# Tuning a nanobody against a DUF2789 domain-containing protein

The surface covered by this nanobody was a mostly helical face of a DUF2789 domain-containing protein, where acidic side chains lay beside small hydrophobic patches, together with the C-terminal tail. Every structure and outcome below was computed, and none was measured.

Target sequence: MDLPNPSLTGLFDQLGLDSDEASIQKFIAEHQLDQDTKLIDAPFWSDQQRSFLKEELHSDAEWAPIVDELNVALHPQA

Starting nanobody: QVQLQESGGGLVQAGGSLRLSCAASGTTSGILGTGWYRQAPGKEREFVATITSSGYTYYADSVKGRFTISRDNAKNTVYLQMNSLKPEDTAVYYCAVYKRVSPDSYDIDVYWGQGTQVTVSS

Computed backbone of the complex, before any changes:
Amino acid sequence: MDLPNPSLTGLFDQLGLDSDEASIQKFIAEHQLDQDTKLIDAPFWSDQQRSFLKEELHSDAEWAPIVDELNVALHPQA
Amino acid sequence: QVQLQESGGGLVQAGGSLRLSCAASGTTSGILGTGWYRQAPGKEREFVATITSSGYTYYADSVKGRFTISRDNAKNTVYLQMNSLKPEDTAVYYCAVYKRVSPDSYDIDVYWGQGTQVTVSS
């Protein structure tokens, strides 16, 4: 599948976030993480969002690759 | 273990263009994305551009509209097309790949290339 951002759209829907491309880009630009701040520990997640991300890592590999892509986008620093 | 080799750097006049290549070899499975970074003398390394495995791209504000990151899956190679080059783009350019540390966390390791020099003369 070579469509840009279709799986991020679905992830943002699952997280209850506005999921159009402009909103995704804005979220990424506004929520950059320091190299030392892990995705799961970011302060901007609600408890429900954090729980979803944790559960998808362990119980349903379907979303984990999509979360990995968001993680890369939020950590542009080395 | 993944190995990265940058190429395509050199000397170019302001307003010119270069295309950098980042060829990956070795253990290339599990790469989440590839980024370009640069470091000018006396400065910290800074982000330039990233392309994710699904093709989503991100750019630093300083290069938007001038640089384009792309990928050739058949060659395991990521490119940075640099147009309208300025003297302030002079730096060593590094590619980096992002891989997940383990299946038990979202932690990411970054693997770096050795760098390629880009010099833009006025």
């Amino acid at each position: 599948m070579d469509l840009p951002n279709p799986s991020l759209t679905g992830l943002f829907d699952q997280l209850g976030l506005d999921s159009d491309e402009a909103s995704i880009q804005k979220f990424i630009a506004e929520h950059q993480l320091d190299q030392d701040t892990k995705l799961i520990d970011a302060p901007f997640w609600s408890d429900q969002q954090r729980s979803f991300l944790k559960e998808e890592l362990h119980s349903d590999a379907e979303w984990a690759p999509i979360v990995d892509e968001l993680n890369v986008a939020l950590h542009p620093q080395a | 273990q993944v190995q990265l080799q940058e190429s395509g750097g050199g000397l170019v006049q302001a307003g010119g263009s270069l295309r950098l290549s980042c060829a990956a070899s070795g253990t290339t499975s599990g790469i989440l994305g590839t980024g370009w970074y640069r470091q000018a003398p006396g400065k910290e390394r800074e982000f330039v551009a990233t392309i994710t495995s699904s093709g989503y791209t991100y750019y630093a504000d300083s290069v938007k509209g001038r640089f384009t990151i792309s990928r050739d899956n058949a060659k395991n190679t990521v490119y940075l097309q640099m147009n309208s080059l300025k003297p302030e783009d002079t730096a060593v350019y590094y590619c980096a790949v992002y891989k997940r540390v383990s299946p038990d966390s979202y932690d990411i390791d970054v693997y770096w290339g050795q760098g390629t020099q880009v010099t833009v003369s006025s």

Numbering runs sequentially along each chain, without an antibody scheme. At the start, the binder's CDR2 met target Glu69, CDR1 and CDR3 lay against target Asp68 and Val72, and framework aromatics touched the tail. Each round mutated the binder, starting from the running best.

## 1. Positions 28 and 52

Thr28 in CDR1 and Thr52 in CDR2 both went to Ile. Thr28 had no lasting target contact, while Thr52 rested against target Glu69.

Predicted binding was about the same, so the starting design stayed. Ile28 remained out of contact, and Ile52 added target Val72, apparently to little benefit.

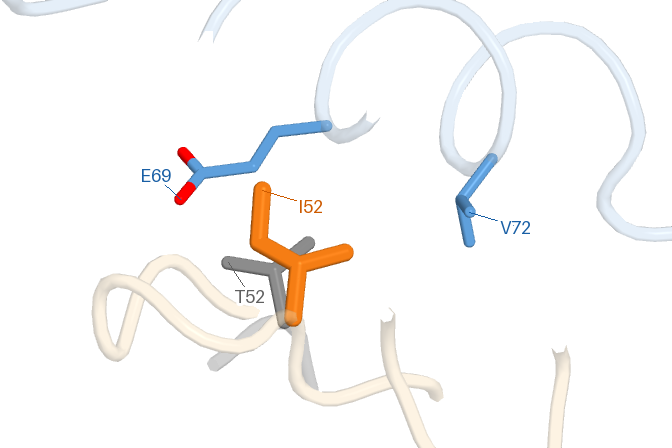
Thr52 to Ile beside target Glu69 and Val72, with the old side chain gray, the new one orange and target residues blue. Throughout, dashed lines are the polar contacts of just the one model drawn; the discussion ignores those that don't recur across predictions.

## 2. Positions 54, 56, 105 and 106

The mutations were Ser54 to Asn, Tyr56 to Gln, Ser105 to Leu and Tyr106 to Ser. Ser54 had hydrogen-bonded to target Glu69, Tyr56 touched target Asn5 and Leu8, and Ser105 grazed target Leu57. Tyr106 lay against target Leu39, Leu57 and Val67 and made hydrogen bonds nearby.

The variant underperformed in silico and was dropped. It had no reliable binding geometry. Losing both aromatic rings may have hurt, but no mutation was isolated.

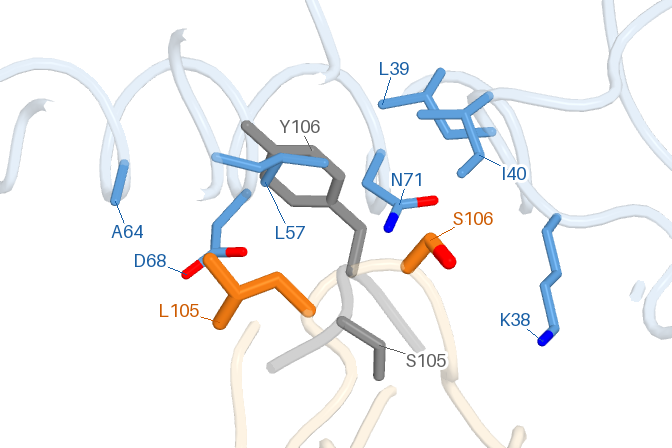
Tyr106 to Ser and Ser105 to Leu near target Leu39, Leu57 and Asn71.

## 3. Positions 32 and 58

Leu32 in CDR1, which touched target Asp68 and Val72, went to Ser. Tyr58 in CDR2, which touched target Ile28 and Ala73, went to Leu.

This pair came out ahead in the prediction and became the running best. Ser32 retained only Asp68, and Leu58 only Ala73. However, binder Tyr56 now reached Ile28 and binder Thr52 hydrogen-bonded to Glu69. CDR2 may have settled more snugly, though neither mutation could be credited alone.

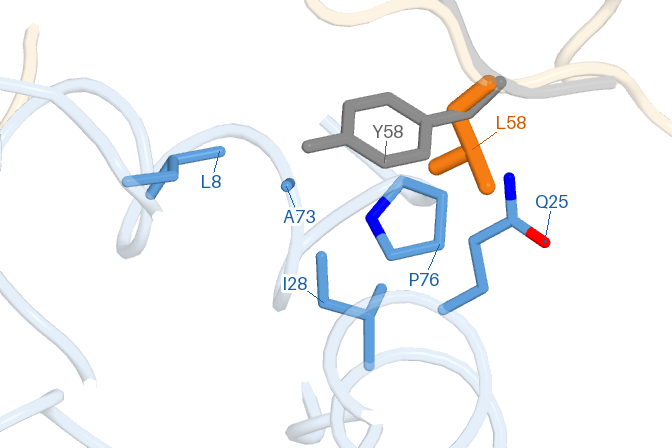
Tyr58 to Leu near target Ile28 and Ala73.

## 4. Position 58

Binder Leu58, resting on target Ala73, was mutated to His.

The variant was predicted to bind more weakly, so Leu stayed. His58 touched target Gln32 and Pro76 without hydrogen-bonding, and binder Ser53 lost its bond to target Glu69. Placing a polar ring without a bonding partner may have cost more than the new packing returned.

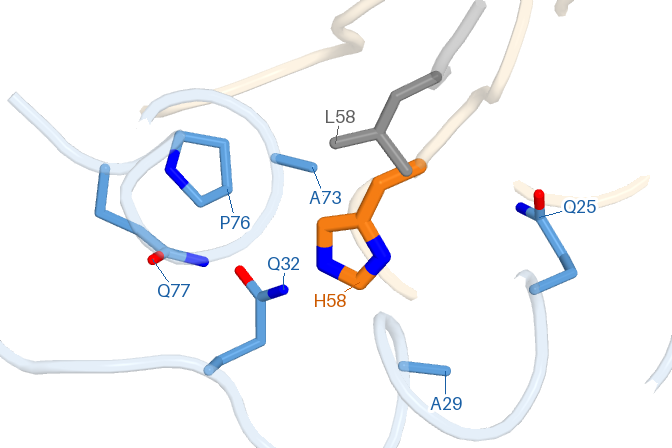
Leu58 to His near target Gln32, Ala73 and Pro76.

## 5. Position 107

Asp107 in CDR3, which formed a salt bridge with target Lys38, went to Ser.

The mutation was predicted to diminish binding sharply and was discarded. Ser107 found no steady partner, and binder Tyr56 and Tyr106 lost some packing. In this design, the charge pair probably helped hold CDR3 in place.

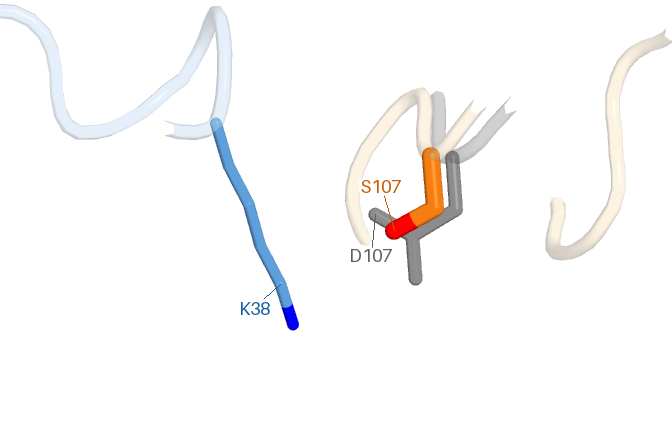
Asp107 to Ser opposite target Lys38.

## 6. Positions 54, 56, 98 and 105

This round combined Ser54 to Phe, Tyr56 to Trp, Tyr98 to Asn and Ser105 to Asp. Ser54 had bonded to target Glu69, and Tyr56 lay among target Leu8, Ile24, Gln25 and Ile28. Tyr98 covered target Val72, while Ser105 only brushed target Leu57.

The combination came out far behind in the prediction and was set aside. The complex could not be modelled with confidence. Crowding in CDR2 and loss of the Ser54 hydroxyl were plausible causes, neither tested separately.

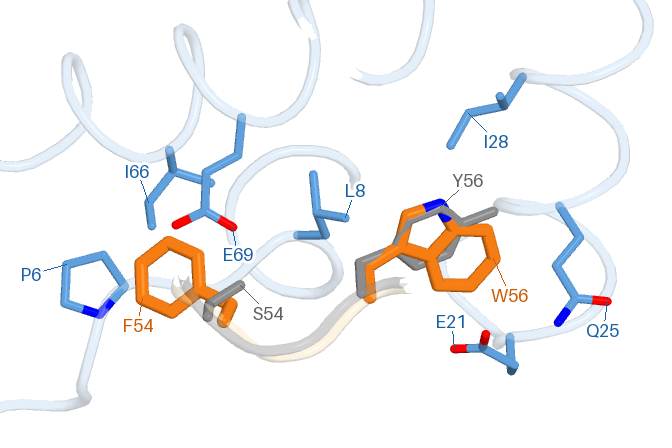
Tyr56 to Trp and Ser54 to Phe, laid onto the earlier pose, near target Leu8, Ile28 and Glu69.

## 7. Positions 57, 58, 98 and 106

The mutations were Thr57 to His, Leu58 to His, Tyr98 to Met and Tyr106 to Asn. Thr57 had no regular contact, Leu58 touched target Ala73 and Tyr98 touched target Val72. Tyr106 spread across target Leu39, Leu53, Leu57, Ala64 and Val67.

The variant outperformed the running best in silico, and all four mutations were carried forward. Binder His57 hydrogen-bonded to target Gln25, and binder His58 to target Gln32. Met98 kept Val72, Asn106 touched only target Leu57, and the Asp107 salt bridge disappeared.

Stronger polar anchoring in CDR2 may have outweighed the losses in CDR3. Unlike in round 4, His58 had a bonding partner, although the individual contributions remained unresolved.

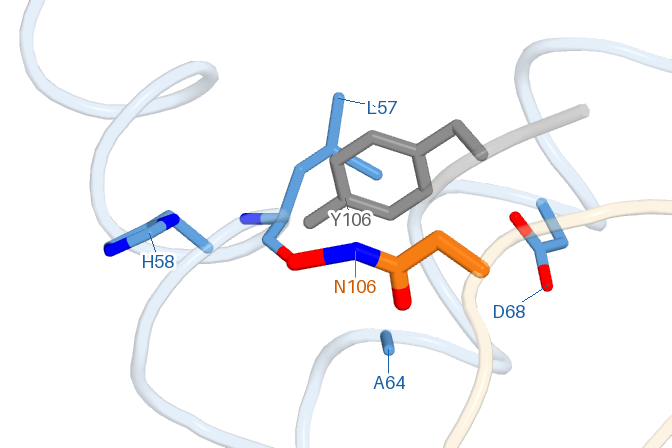
Tyr106 to Asn near target Leu57, His58 and Ala64, with the old binder laid onto the new pose.

## 8. Position 56

Tyr56 went to Ser. Its ring had been nestled among target Leu8, Glu21, Ile24, Gln25 and Ile28.

Much weaker binding was predicted, and Tyr was retained. No trustworthy pose emerged, presumably because serine was too small and polar to cover this largely hydrophobic patch.

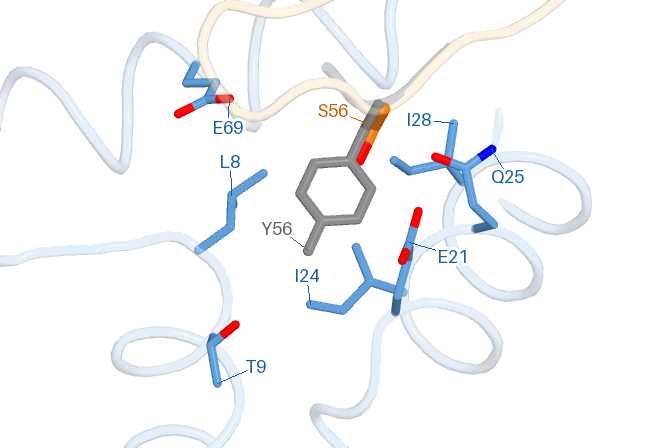
Tyr56 to Ser, laid onto the earlier pose, near target Leu8, Ile24, Gln25 and Ile28.

## 9. Positions 54 and 108

Ser54, hydrogen-bonded to target Glu69 through both backbone and side chain, went to Val. Ile108 in CDR3, which touched target Asp68, went to Leu.

The pair underperformed badly in silico and was not kept. Val54 touched Glu69 without bonding, and Leu108 moved to target Val72. Depriving the carboxylate of hydrogen bond donors seemed the likelier cause, though the mutations were not separated.

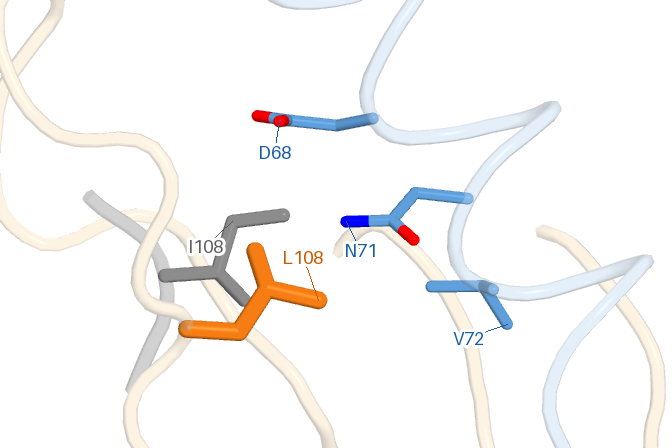
Ile108 to Leu near target Asp68, Asn71 and Val72.

## 10. Positions 105, 106, 108 and 110

CDR3 received Ser105 to Gly, Asn106 to Tyr, Ile108 to Phe and Val110 to Ile. Asn106 had touched target Leu57 and Ile108 target Asp68, while the other two had no persistent contacts.

Together they were predicted to diminish binding, leaving the running best unchanged. Tyr106 reached target Ile40 and Asn71, Phe108 covered Asp68, Asn71 and Val72, and Ile110 met Gln77. Binder His58, however, lost its bond to target Gln32, and binder Trp112 left the tail. The bulkier loop may have disturbed the fit elsewhere.

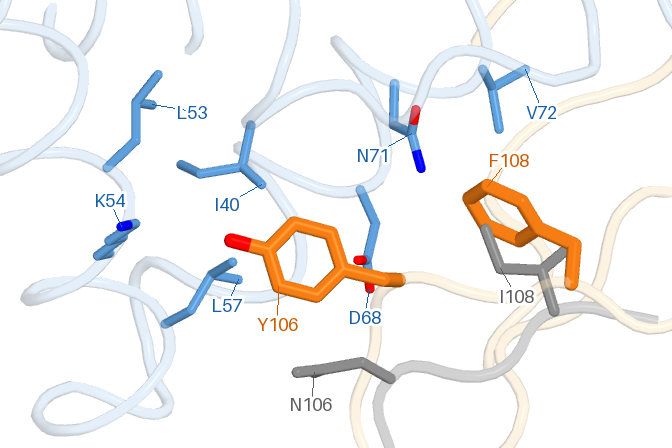
Asn106 to Tyr and Ile108 to Phe near target Ile40, Asn71 and Val72, with the old binder laid onto the new pose.

## 11. Position 56

Tyr56, in its patch around target Leu8, Ile24 and Ile28, was mutated to Ile.

This came out well behind in the prediction, a large loss, so Tyr stayed. Ile56 kept target Leu8, Ile24 and Gln25 but missed Glu21 and Ile28. The pose shifted, and binder Thr52 lost its bond to target Glu69. Together with round 8, this suggested that the site needed the ring's reach as well as its hydrophobicity.

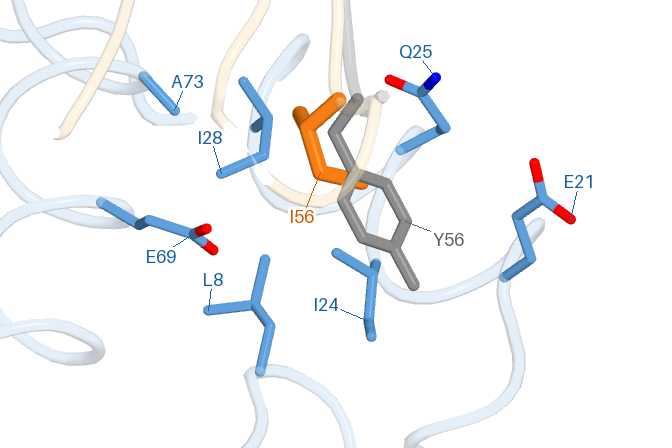
Tyr56 to Ile among target Leu8, Glu21, Ile24, Gln25 and Ile28.

## 12. Position 58

Binder His58, hydrogen-bonded to target Gln32, went back to Leu.

The reversion was predicted to bind far more weakly and was rejected. Its placement on the target was uncertain. Leucine's side chain cannot bond to Gln32, yet it had beaten histidine in round 4, so the preference apparently depended on the other round 7 mutations.

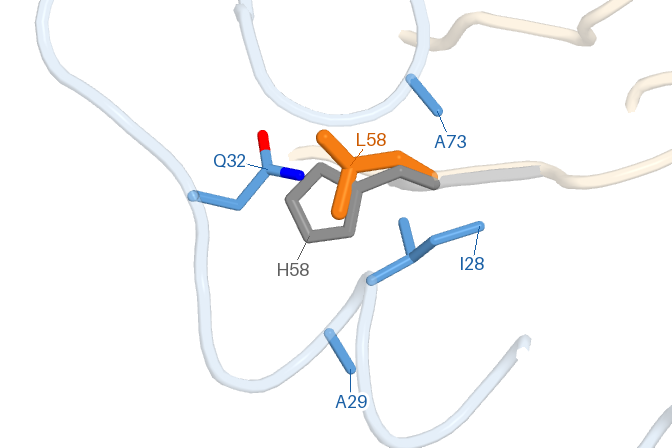
His58 to Leu, laid onto the earlier pose, near target Ile28, Gln32 and Ala73.

## 13. Position 58

The same His58, partner of target Gln32, was mutated to the original Tyr.

In silico, the variant underperformed by a wide margin, and His remained. Tyr58 lay against target Gln25, Ile28 and Ala73 instead of Gln32, while binder Thr52, Tyr56 and His57 each lost some packing. The larger ring probably unsettled its neighbours in this setting.

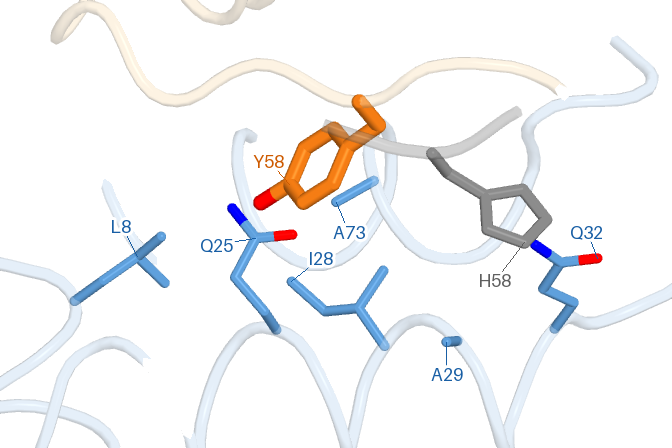
His58 to Tyr near target Gln25, Ile28, Gln32 and Ala73.

## 14. Positions 32, 57, 98 and 101

The mutations were Ser32 to Leu, His57 to Thr, Met98 to Tyr and Val101 to Ser. Ser32 had touched target Asp68, His57 bonded to and lay against target Gln25, and Met98 touched target Val72. Val101 had no stable contact.

A large drop in binding was predicted, so none was adopted. Leu32 added target Glu69 and Val72, Thr57 kept the Gln25 bonds without the packing, Tyr98 still touched Val72, and Ser101 stayed clear. These modest differences did not explain so large a loss.

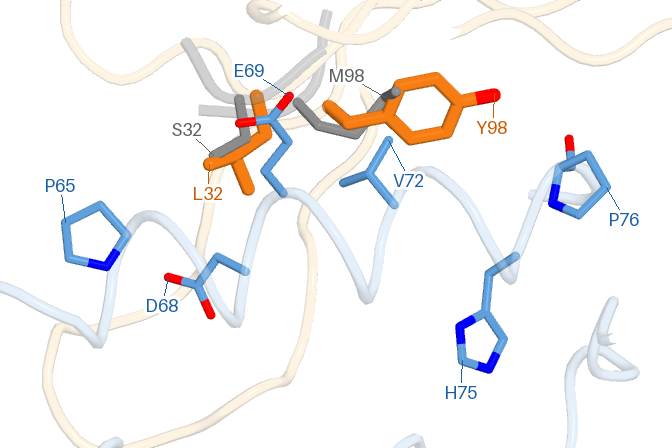
Ser32 to Leu and Met98 to Tyr near target Asp68, Glu69 and Val72.

## 15. Positions 54 and 106

Ser54, bonded to target Glu69, went to Thr, and Asn106, touching target Leu57, went to Asp.

The prediction was roughly level, and the running best stood. Thr54 preserved the Glu69 hydrogen bonds, while Asp106 bonded to the target's own His58. Threonine has the hydroxyl that valine lacked in round 9, which supported the idea that this group mattered.

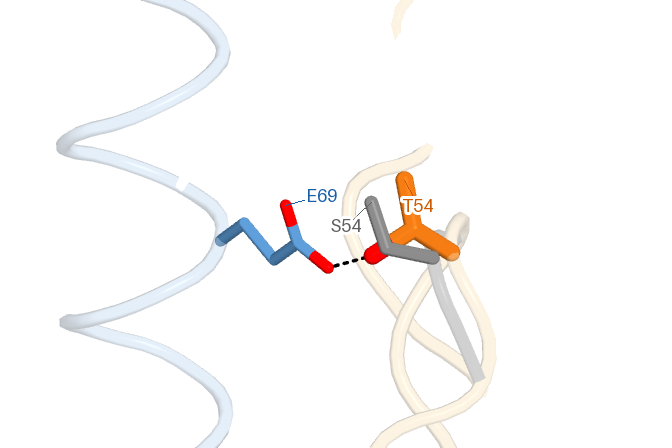
Ser54 to Thr beside target Glu69.

## 16. Positions 32 and 106

Ser32 went to Leu and Asn106 to Tyr. They had touched target Asp68 and Leu57, respectively.

The pair came out behind in the prediction and was dropped. Leu32 added target Val72, but Tyr106 touched only Leu57. The ring may have added bulk without finding a good seat.

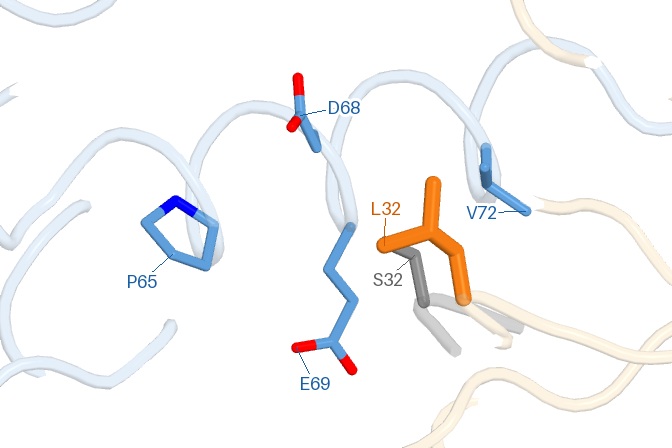
Ser32 to Leu near target Asp68 and Val72.

## 17. Positions 106 and 108

Asn106, against target Leu57, went to Tyr, and Ile108, against target Asp68, went to Leu.

Predicted binding hardly moved, so neither was kept. Tyr106 touched target Ile40, His58 and Val67 and hydrogen-bonded to Leu53 and Asn71. Leu108 touched Asp68 and Asn71. The broader contact brought no clear gain, and the structure did not show why.

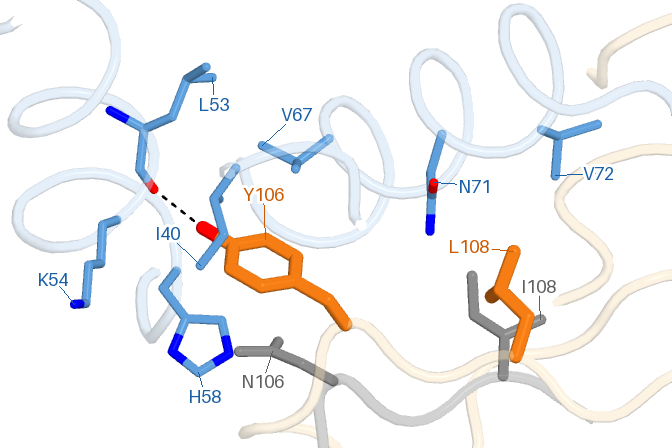
Asn106 to Tyr and Ile108 to Leu near target Ile40, Val67 and Asn71, with the old binder laid onto the new pose.

## 18. Position 32

Ser32, which touched target Asp68, was mutated to Leu on its own.

This variant was predicted to bind more tightly and became the running best. Leu32 spanned target Asp68, Glu69 and Val72, probably burying nonpolar surface that serine could not reach. The result implicated the accompanying mutations in rounds 14 and 16, and hinted that position 58 had driven the gain in round 3.

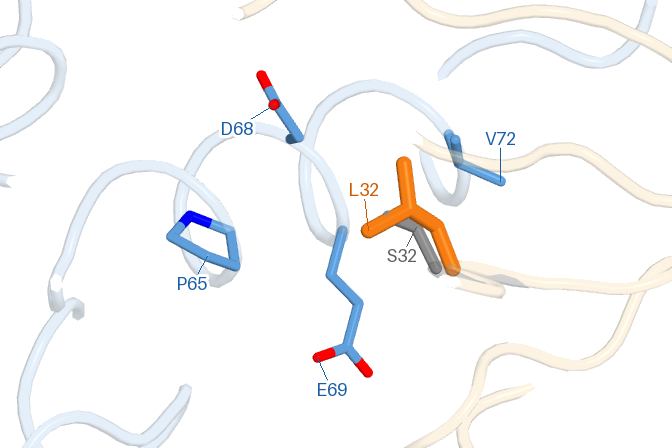
Ser32 to Leu beside target Asp68, Glu69 and Val72.

## The best design and what this target wants

The round 18 design was the best overall, coming out far ahead of the start in the prediction, with a confidently modelled interface. Its net mutations were Thr57 to His, Tyr58 to His, Tyr98 to Met and Tyr106 to Asn.

Final nanobody: QVQLQESGGGLVQAGGSLRLSCAASGTTSGILGTGWYRQAPGKEREFVATITSSGYHHYADSVKGRFTISRDNAKNTVYLQMNSLKPEDTAVYYCAVMKRVSPDSNDIDVYWGQGTQVTVSS

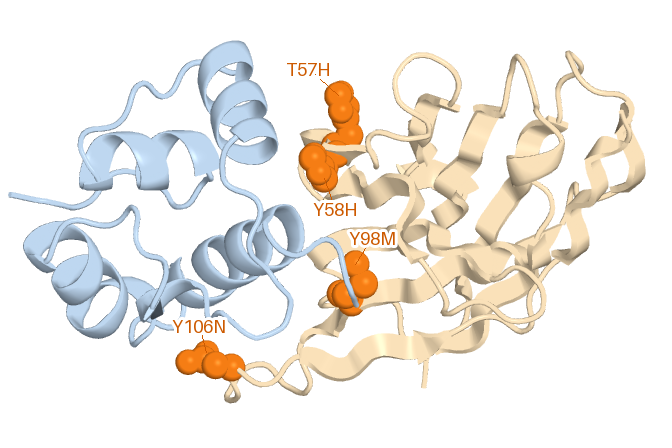
The final complex, with the target pale blue, the binder pale orange and side chains that differ from the start as orange spheres.

The predictions favored an interface anchored by CDR2. Binder Tyr56 covered the patch around target Leu8, Ile24 and Ile28, and a small hydroxyl residue at binder position 54, Ser or Thr, joined Thr52 in bonding to target Glu69. Binder His57 and His58 engaged target Gln25 and Gln32, though His58 was favored only alongside the other round 7 mutations.

Around target Val72, the favored binder residues were the nonpolar Leu32 and Met98. Binder Arg100 paired with target Asp68 and framework aromatics held the tail, but these were never varied. A small polar residue sufficed at binder position 106, which ended up bonding to target His58.

The predictions argued against shrinking Tyr56, removing the hydroxyl at position 54, replacing His58 once it bonded to Gln32, or removing Asp107 while it paired with target Lys38. They also gave no reward for adding bulk to CDR3 merely to touch more of the target.